The target is a cystatin domain-containing protein from Parastrongyloides trichosuri.

Target sequence: MVTIDSTDNIMGGWSNMTDSDEINLLAQKITEKYISQYNKNVTLSKVLEAKQQVVAGMNYKLTLLTVDSPCDTNNQCSKKITANVFSQPWTNTEDITILNVSNTIN

Starting binder sequence: SNEADERVVEKFYRLLYEQKYLGSPTASPRQAREIHEALVRSAEEAGNERVAEMFRRAYALVA

Backbone model:
């Protein structure tokens, strides 16, 4: 009888985020996670995309442009970072997952 | 903080409404009640009585 959980079926559509303060806060947290996880020194340059989806909580998907510091001109310094943030405040959950790191060839 | 948590909970609930999980003409009243009860239970099991009460009050307003 513990297997009935109506929230397992919550999967809303993705939509653009519109609250710039929320976007920047999430972008800052993602950048800090990237720095610590990859042992890098980068600065957040720009948020390229920010989307949200209702699940049993909130999923956020952001794409960020970062710049390595220092930037060695012999290497690609700008990176695109795509990350997911799952937030479920009632369990004190905020899970940040780096999904992709790629050069900014475009 | 409590304010940031409340903002996320309020956004979550609003999106459930807007995306037809709660209060929509196409939402099943049974499905809506079951989702709401599961949310309350999830908050209670996590020991978060404050958010559990927020969920209870939100359902009373839309039911």
């Amino acid at each position: 009888m513990v297997t009935i959980d109506s929230t397992d079926n919550i999967m809303g559509g993705w939509s653009n985020m519109t609250d710039s303060d929320e976007i920047n806060l999430l972008a800052q947290k993602i950048t800090e996670k990237y720095i610590s996880q990859y042992n890098k020194n980068v600065t957040l340059s720009k948020v390229l995309e920010a989307k949200q989806q209702v699940v049993a909580g909130m999923n956020y998907k952001l794409t960020l442009l970062t710049v390595d510091s220092p930037c060695d001109t012999n290497n690609q310094c700008s990176k695109k970072i795509t990350a997911n943030v799952f937030s479920q405040p009632w369990t004190n959950t905020e899970d940040i997952t780096i999904l992709n790191v790629s050069n900014t060839i475009n | 903080s409590n304010e940031a948590d409340e903002r996320v909970v309020e956004k979550f609930y609003r999106l459930l409404y807007e995306q037809k999980y709660l209060g929509s003409p196409t939402a099943s009243p049974r499905q809506a009640r079951e989702i709401h009860e599961a949310l309350v239970r999830s908050a209670e099991e996590a020991g978060n009585e404050r958010v559990a009460e927020m969920f209870r009050r939100a359902y009373a307003l839309v039911a």

All structures and effects on binding described here are computed predictions, not measurements.

The first mutant, L15P, replaces a leucine in the binder's first helix that rests against target Val54 and Met58. Predicted binding is impaired. The mutant cannot be placed reliably on the target, probably because proline distorts the helix and removes hydrophobic surface.

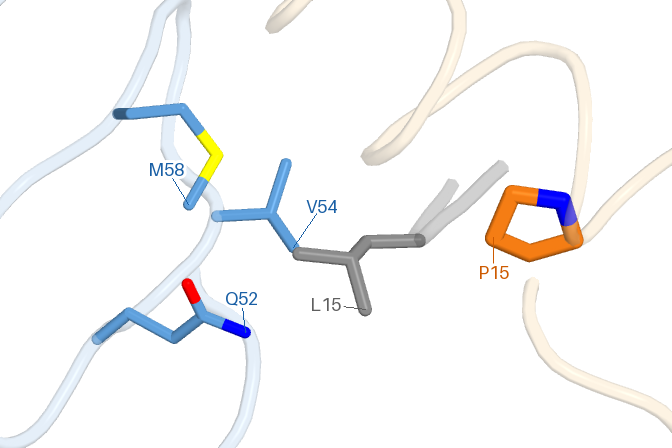
L15P overlaid on the parent pose, with the old side chain gray, the new one orange, and target Gln52, Val54 and Met58 blue. Here and below, any dashes link polar atoms that lie close in one sampled model; a bond that most other predictions lack is treated as absent in the text.

The next mutant combines L16I in the first helix with I35T in the second. Binder Leu16 contacts target Ile10 and Val54, and binder Ile35 meets target Ser6 and Ile10. The pair is best regarded as a predicted downgrade. No dependable binding mode emerges; polar threonine may suit Ile10 poorly, but the two effects cannot be separated.

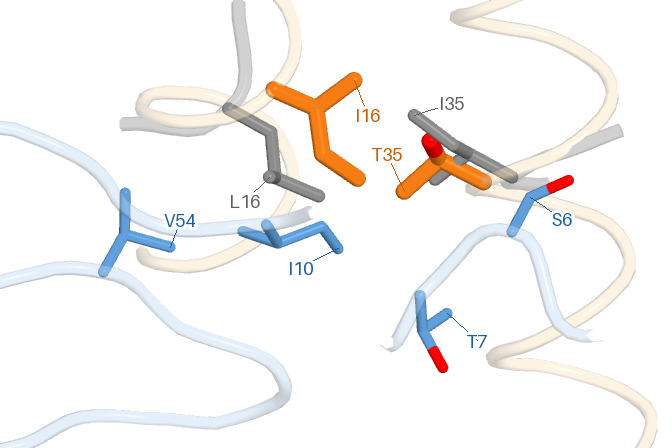
L16I and I35T overlaid on the parent pose, beside target Ser6, Ile10 and Val54.

L15I again replaces the leucine on target Val54 and Met58, while E34Q changes a second-helix glutamate hydrogen-bonded to target Ser6. The prediction flags the pair as possibly neutral for affinity, and the parent sequence stays. Binder Ile15 keeps both contacts and adds target Gln52, whereas binder Gln34 only grazes target Ile10. Isoleucine seems to preserve the packing that proline could not.

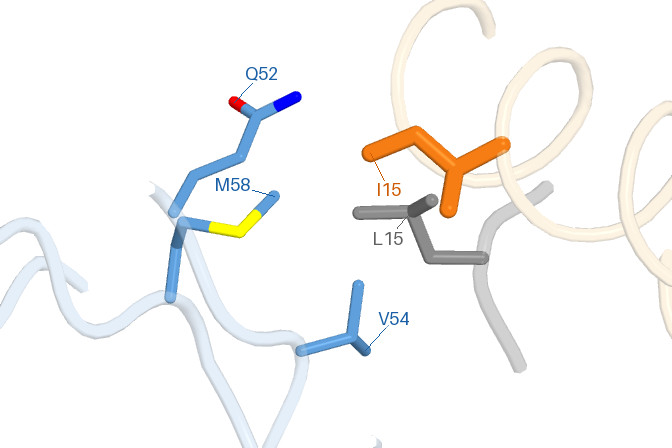
L15I beside target Gln52, Val54 and Met58.

A27V enlarges a loop alanine with no stable target contact, and V51L lengthens a third-helix valine lying against target Trp90. Modelled binding is greatly improved, and this double mutant becomes the parent sequence. Binder Val27 reaches target Gly12, and binder Leu51 remains on Trp90. The binder shifts, gaining contacts with target Gly13, Gln52 and Gln88, while its Ala43 and Ala46 leave target Trp90 and Thr91. Valine may help by covering the exposed glycine backbone, although this mutant alone cannot assign the credit.

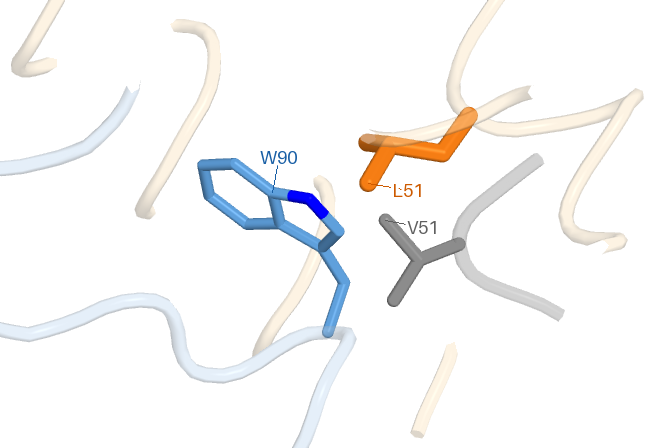
V51L beside target Trp90.

D5Y replaces a first-helix aspartate that has no persistent partner in the new pose. It amounts to a large predicted downgrade. The complex becomes uncertain, and the parent's contacts do not explain why.

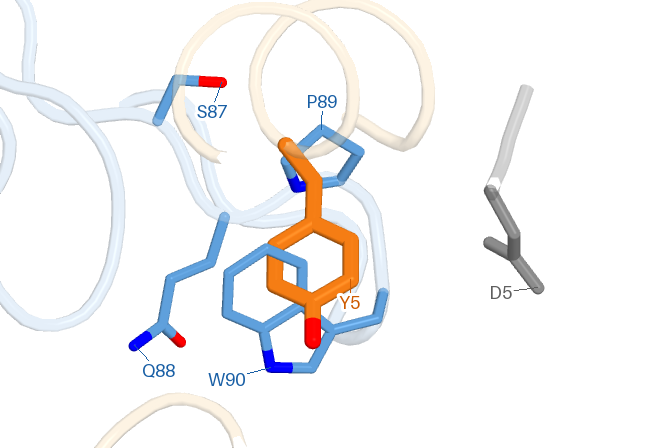
D5Y overlaid on the parent pose, near target Gln88, Pro89 and Trp90.

S42L alters a second-helix serine that hydrogen-bonds to target Gln88 and Trp90. The calculation flags a possible large loss of affinity. No reliable pose is found, plausibly because leucine cannot form these side-chain hydrogen bonds and needs more room beside the tryptophan.

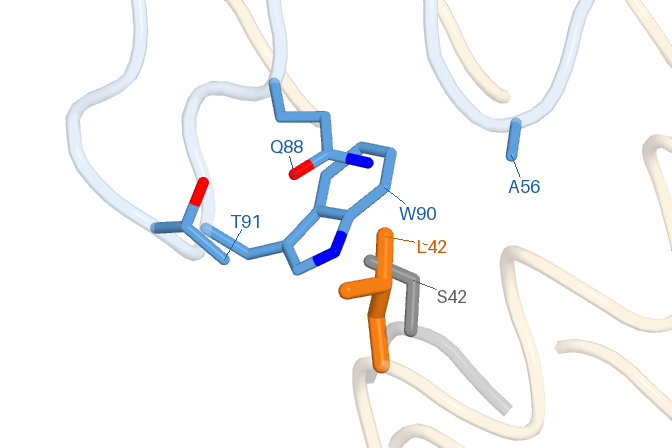
S42L overlaid on the parent pose, near target Gln88 and Trp90.

A38Y puts an aromatic ring where a second-helix alanine meets target Ala56. Predicted binding is severely impaired. The tyrosine still touches Ala56, but binder Phe12 loses target Gly57, Met58 and Trp90. The extra bulk may unsettle this packing, at a cost that new hydrogen bonds to the backbone of target Gly13 and Trp90 apparently cannot repay.

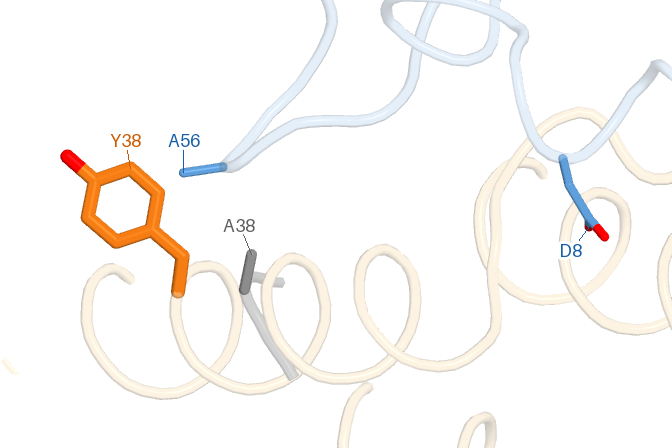
A38Y beside target Asp8 and Ala56.

L16E introduces a charge at a first-helix leucine that no longer contacts the target consistently. It represents a large predicted downgrade. The binder has no well-defined placement, which lost target contacts cannot explain. Leucine may instead support the binder's own fold, consistent with the earlier mutant containing L16I.

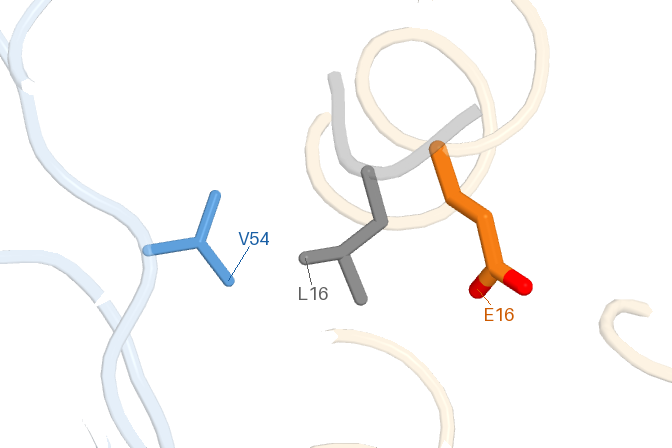
L16E near target Val54.

Q19L and Q31E replace two glutamines. Binder Gln19, in the first helix, hydrogen-bonds to the backbone of target Gly13, and binder Gln31, in the second, brushes target Met11. The prediction points to a possible large drop in affinity. The binding mode is unresolved; leucine's inability to make that hydrogen bond may matter, as may the added charge.

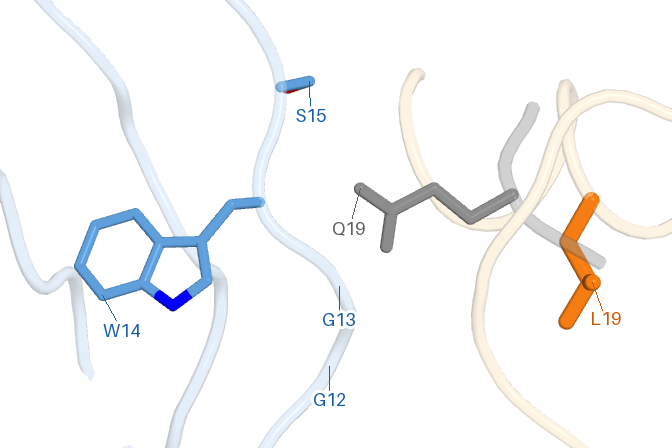
Q19L near target Gly12, Gly13 and Trp14.

E34Y and L39F add rings to the second helix, where the glutamate lies against target Ile10 and the leucine against target Ala56 and Trp90. Computed binding is strongly impaired. No convincing complex results. Phenylalanine may crowd the space beside Trp90, but its effect is not isolated.

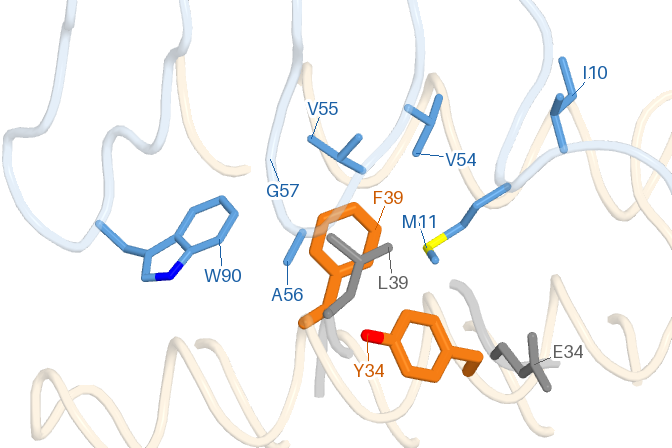
E34Y and L39F near target Ile10, Ala56 and Trp90.

L51V returns the third-helix leucine on target Trp90 to valine. The reversion counts as a predicted upgrade and is carried forward. Valine keeps the contact and perhaps fits more comfortably beside the ring. The parent sequence now differs from the start only by A27V, so the earlier gain can be assigned to that loop mutation.

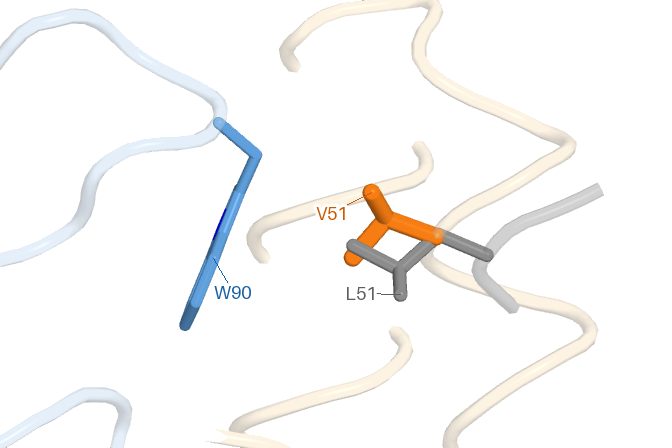
L51V beside target Trp90.

K11Y replaces a first-helix lysine that forms a salt bridge with target Glu22, hydrogen-bonds to target Gln52 and Tyr60, and lies along target Met58. A possible large affinity loss is predicted. The binder's position becomes uncertain, probably because a rigid, neutral ring cannot reproduce the network made by lysine's flexible chain and charged tip.

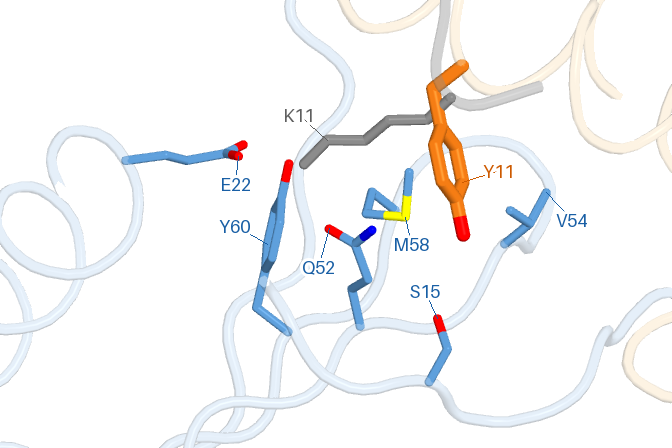
K11Y among target Glu22, Gln52, Met58 and Tyr60.

T26V changes a loop threonine touching target Gly13, and V51L again lengthens the valine on target Trp90. Modelled binding is greatly impaired. In a shifted pose, binder Val26 meets target Ile10, Met11 and Gly12, and the leucine retains Trp90. Despite other new contacts, binder Val27 loses Gly12 and binder Lys11 loses its hydrogen bond to target Tyr60. The adjacent valines may compete for one surface, although V51L is already disfavored alone.

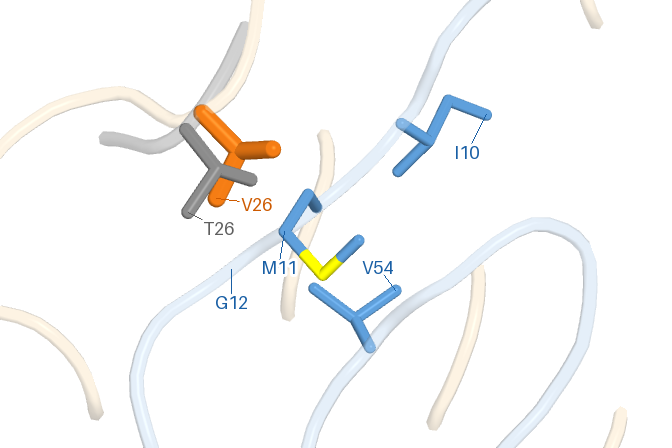
T26V near target Ile10, Met11 and Gly12, with the parent overlaid on the new pose.

A38P replaces the second-helix alanine on target Ala56, and F55D replaces a third-helix phenylalanine on target Trp90. Together they are a large predicted downgrade. No trustworthy arrangement is obtained. Proline could break the helix and aspartate could bury a charge, and either might suffice.

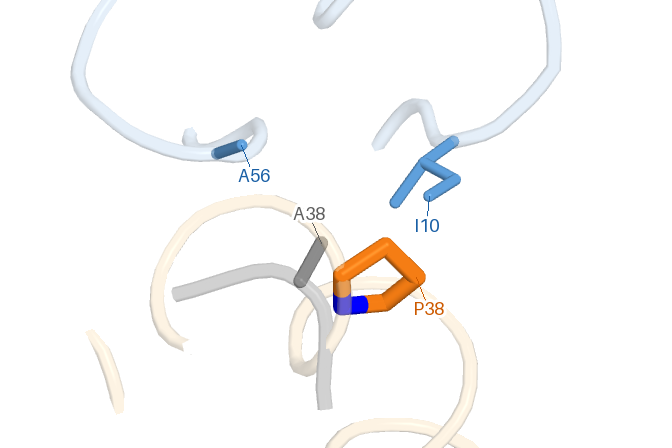
A38P overlaid on the parent pose, near target Ile10 and Ala56.

I35M exchanges a second-helix isoleucine nestled against target Ile10, Met11 and Val54. The calculation flags a possible loss of affinity. Methionine keeps those partners and binder Arg7 gains target Glu22, but binder Val27 and Ala38 separate from target Gly12 and Ala56. The longer side chain may hold neighboring surfaces apart.

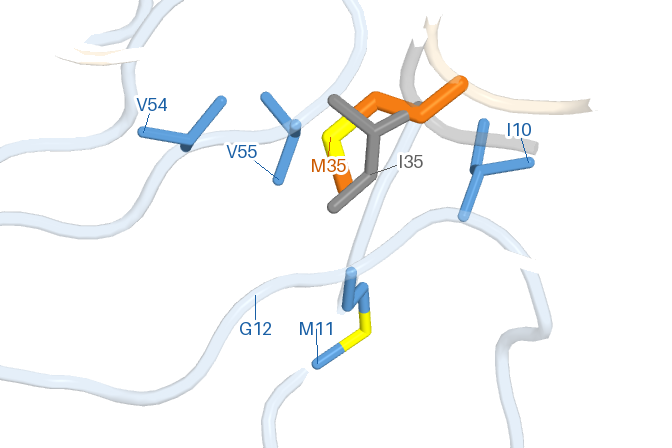
I35M beside target Ile10, Met11 and Val54.

E34Y replaces the glutamate that now only skims target Ile10, and V51M replaces the valine on target Trp90. Predicted binding is roughly preserved, and the parent sequence is retained. Binder Tyr34 reaches target Ile4, and binder Met51 stays on Trp90. Binder Thr26 gains a backbone hydrogen bond with target Gly13 as binder Val27 leaves target Gly12, so gains and losses may cancel. The tolerance of tyrosine here makes L39F the likelier cause of the loss with E34Y and L39F.

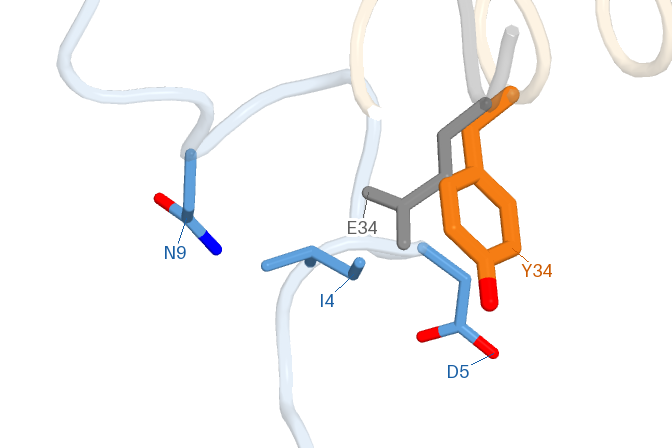
E34Y near target Ile4, Asp5 and Asn9.

The best design overall carries A27V alone and is predicted to bind far better than the start, with a confidently modelled interface.

Final binder sequence: SNEADERVVEKFYRLLYEQKYLGSPTVSPRQAREIHEALVRSAEEAGNERVAEMFRRAYALVA

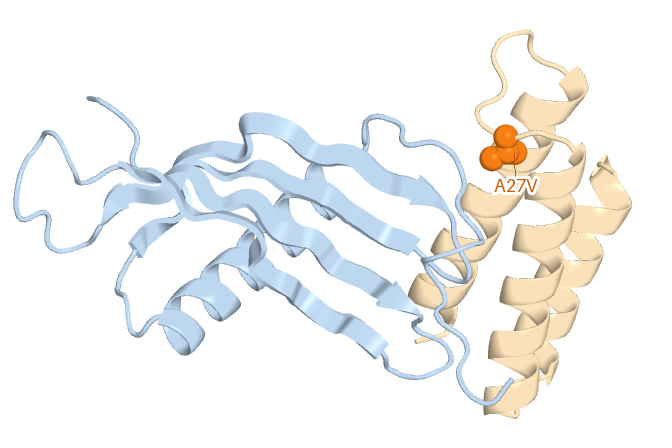
The final complex, with the target pale blue, the binder pale orange and the A27V side chain as orange spheres.

The predictions favor a binder that fits closely around the target's loops. Binder Val27 supplies a compact hydrophobic side chain at target Gly12, while binder Phe12, Leu15 and Ile35 cover target Val54, with Ile35 also meeting target Ile10 and Met11. Binder Val8, Leu39, Val51 and Phe55 surround target Trp90, and valine is preferred to leucine at position 51. The favored polar anchors are binder Lys11, a long cationic side chain for target Glu22, Gln52 and Tyr60, and binder Ser42, a small hydrogen-bonding partner for Trp90. Binder position 34 appears comparatively tolerant.

The predictions disfavor proline in the interface helices, bulk at binder positions 38 and 42, methionine at 35 and tyrosine in place of the lysine. They also favor keeping binder Asp5 and Leu16, whose mutations show that a residue can matter even when it has no steady contact with the target.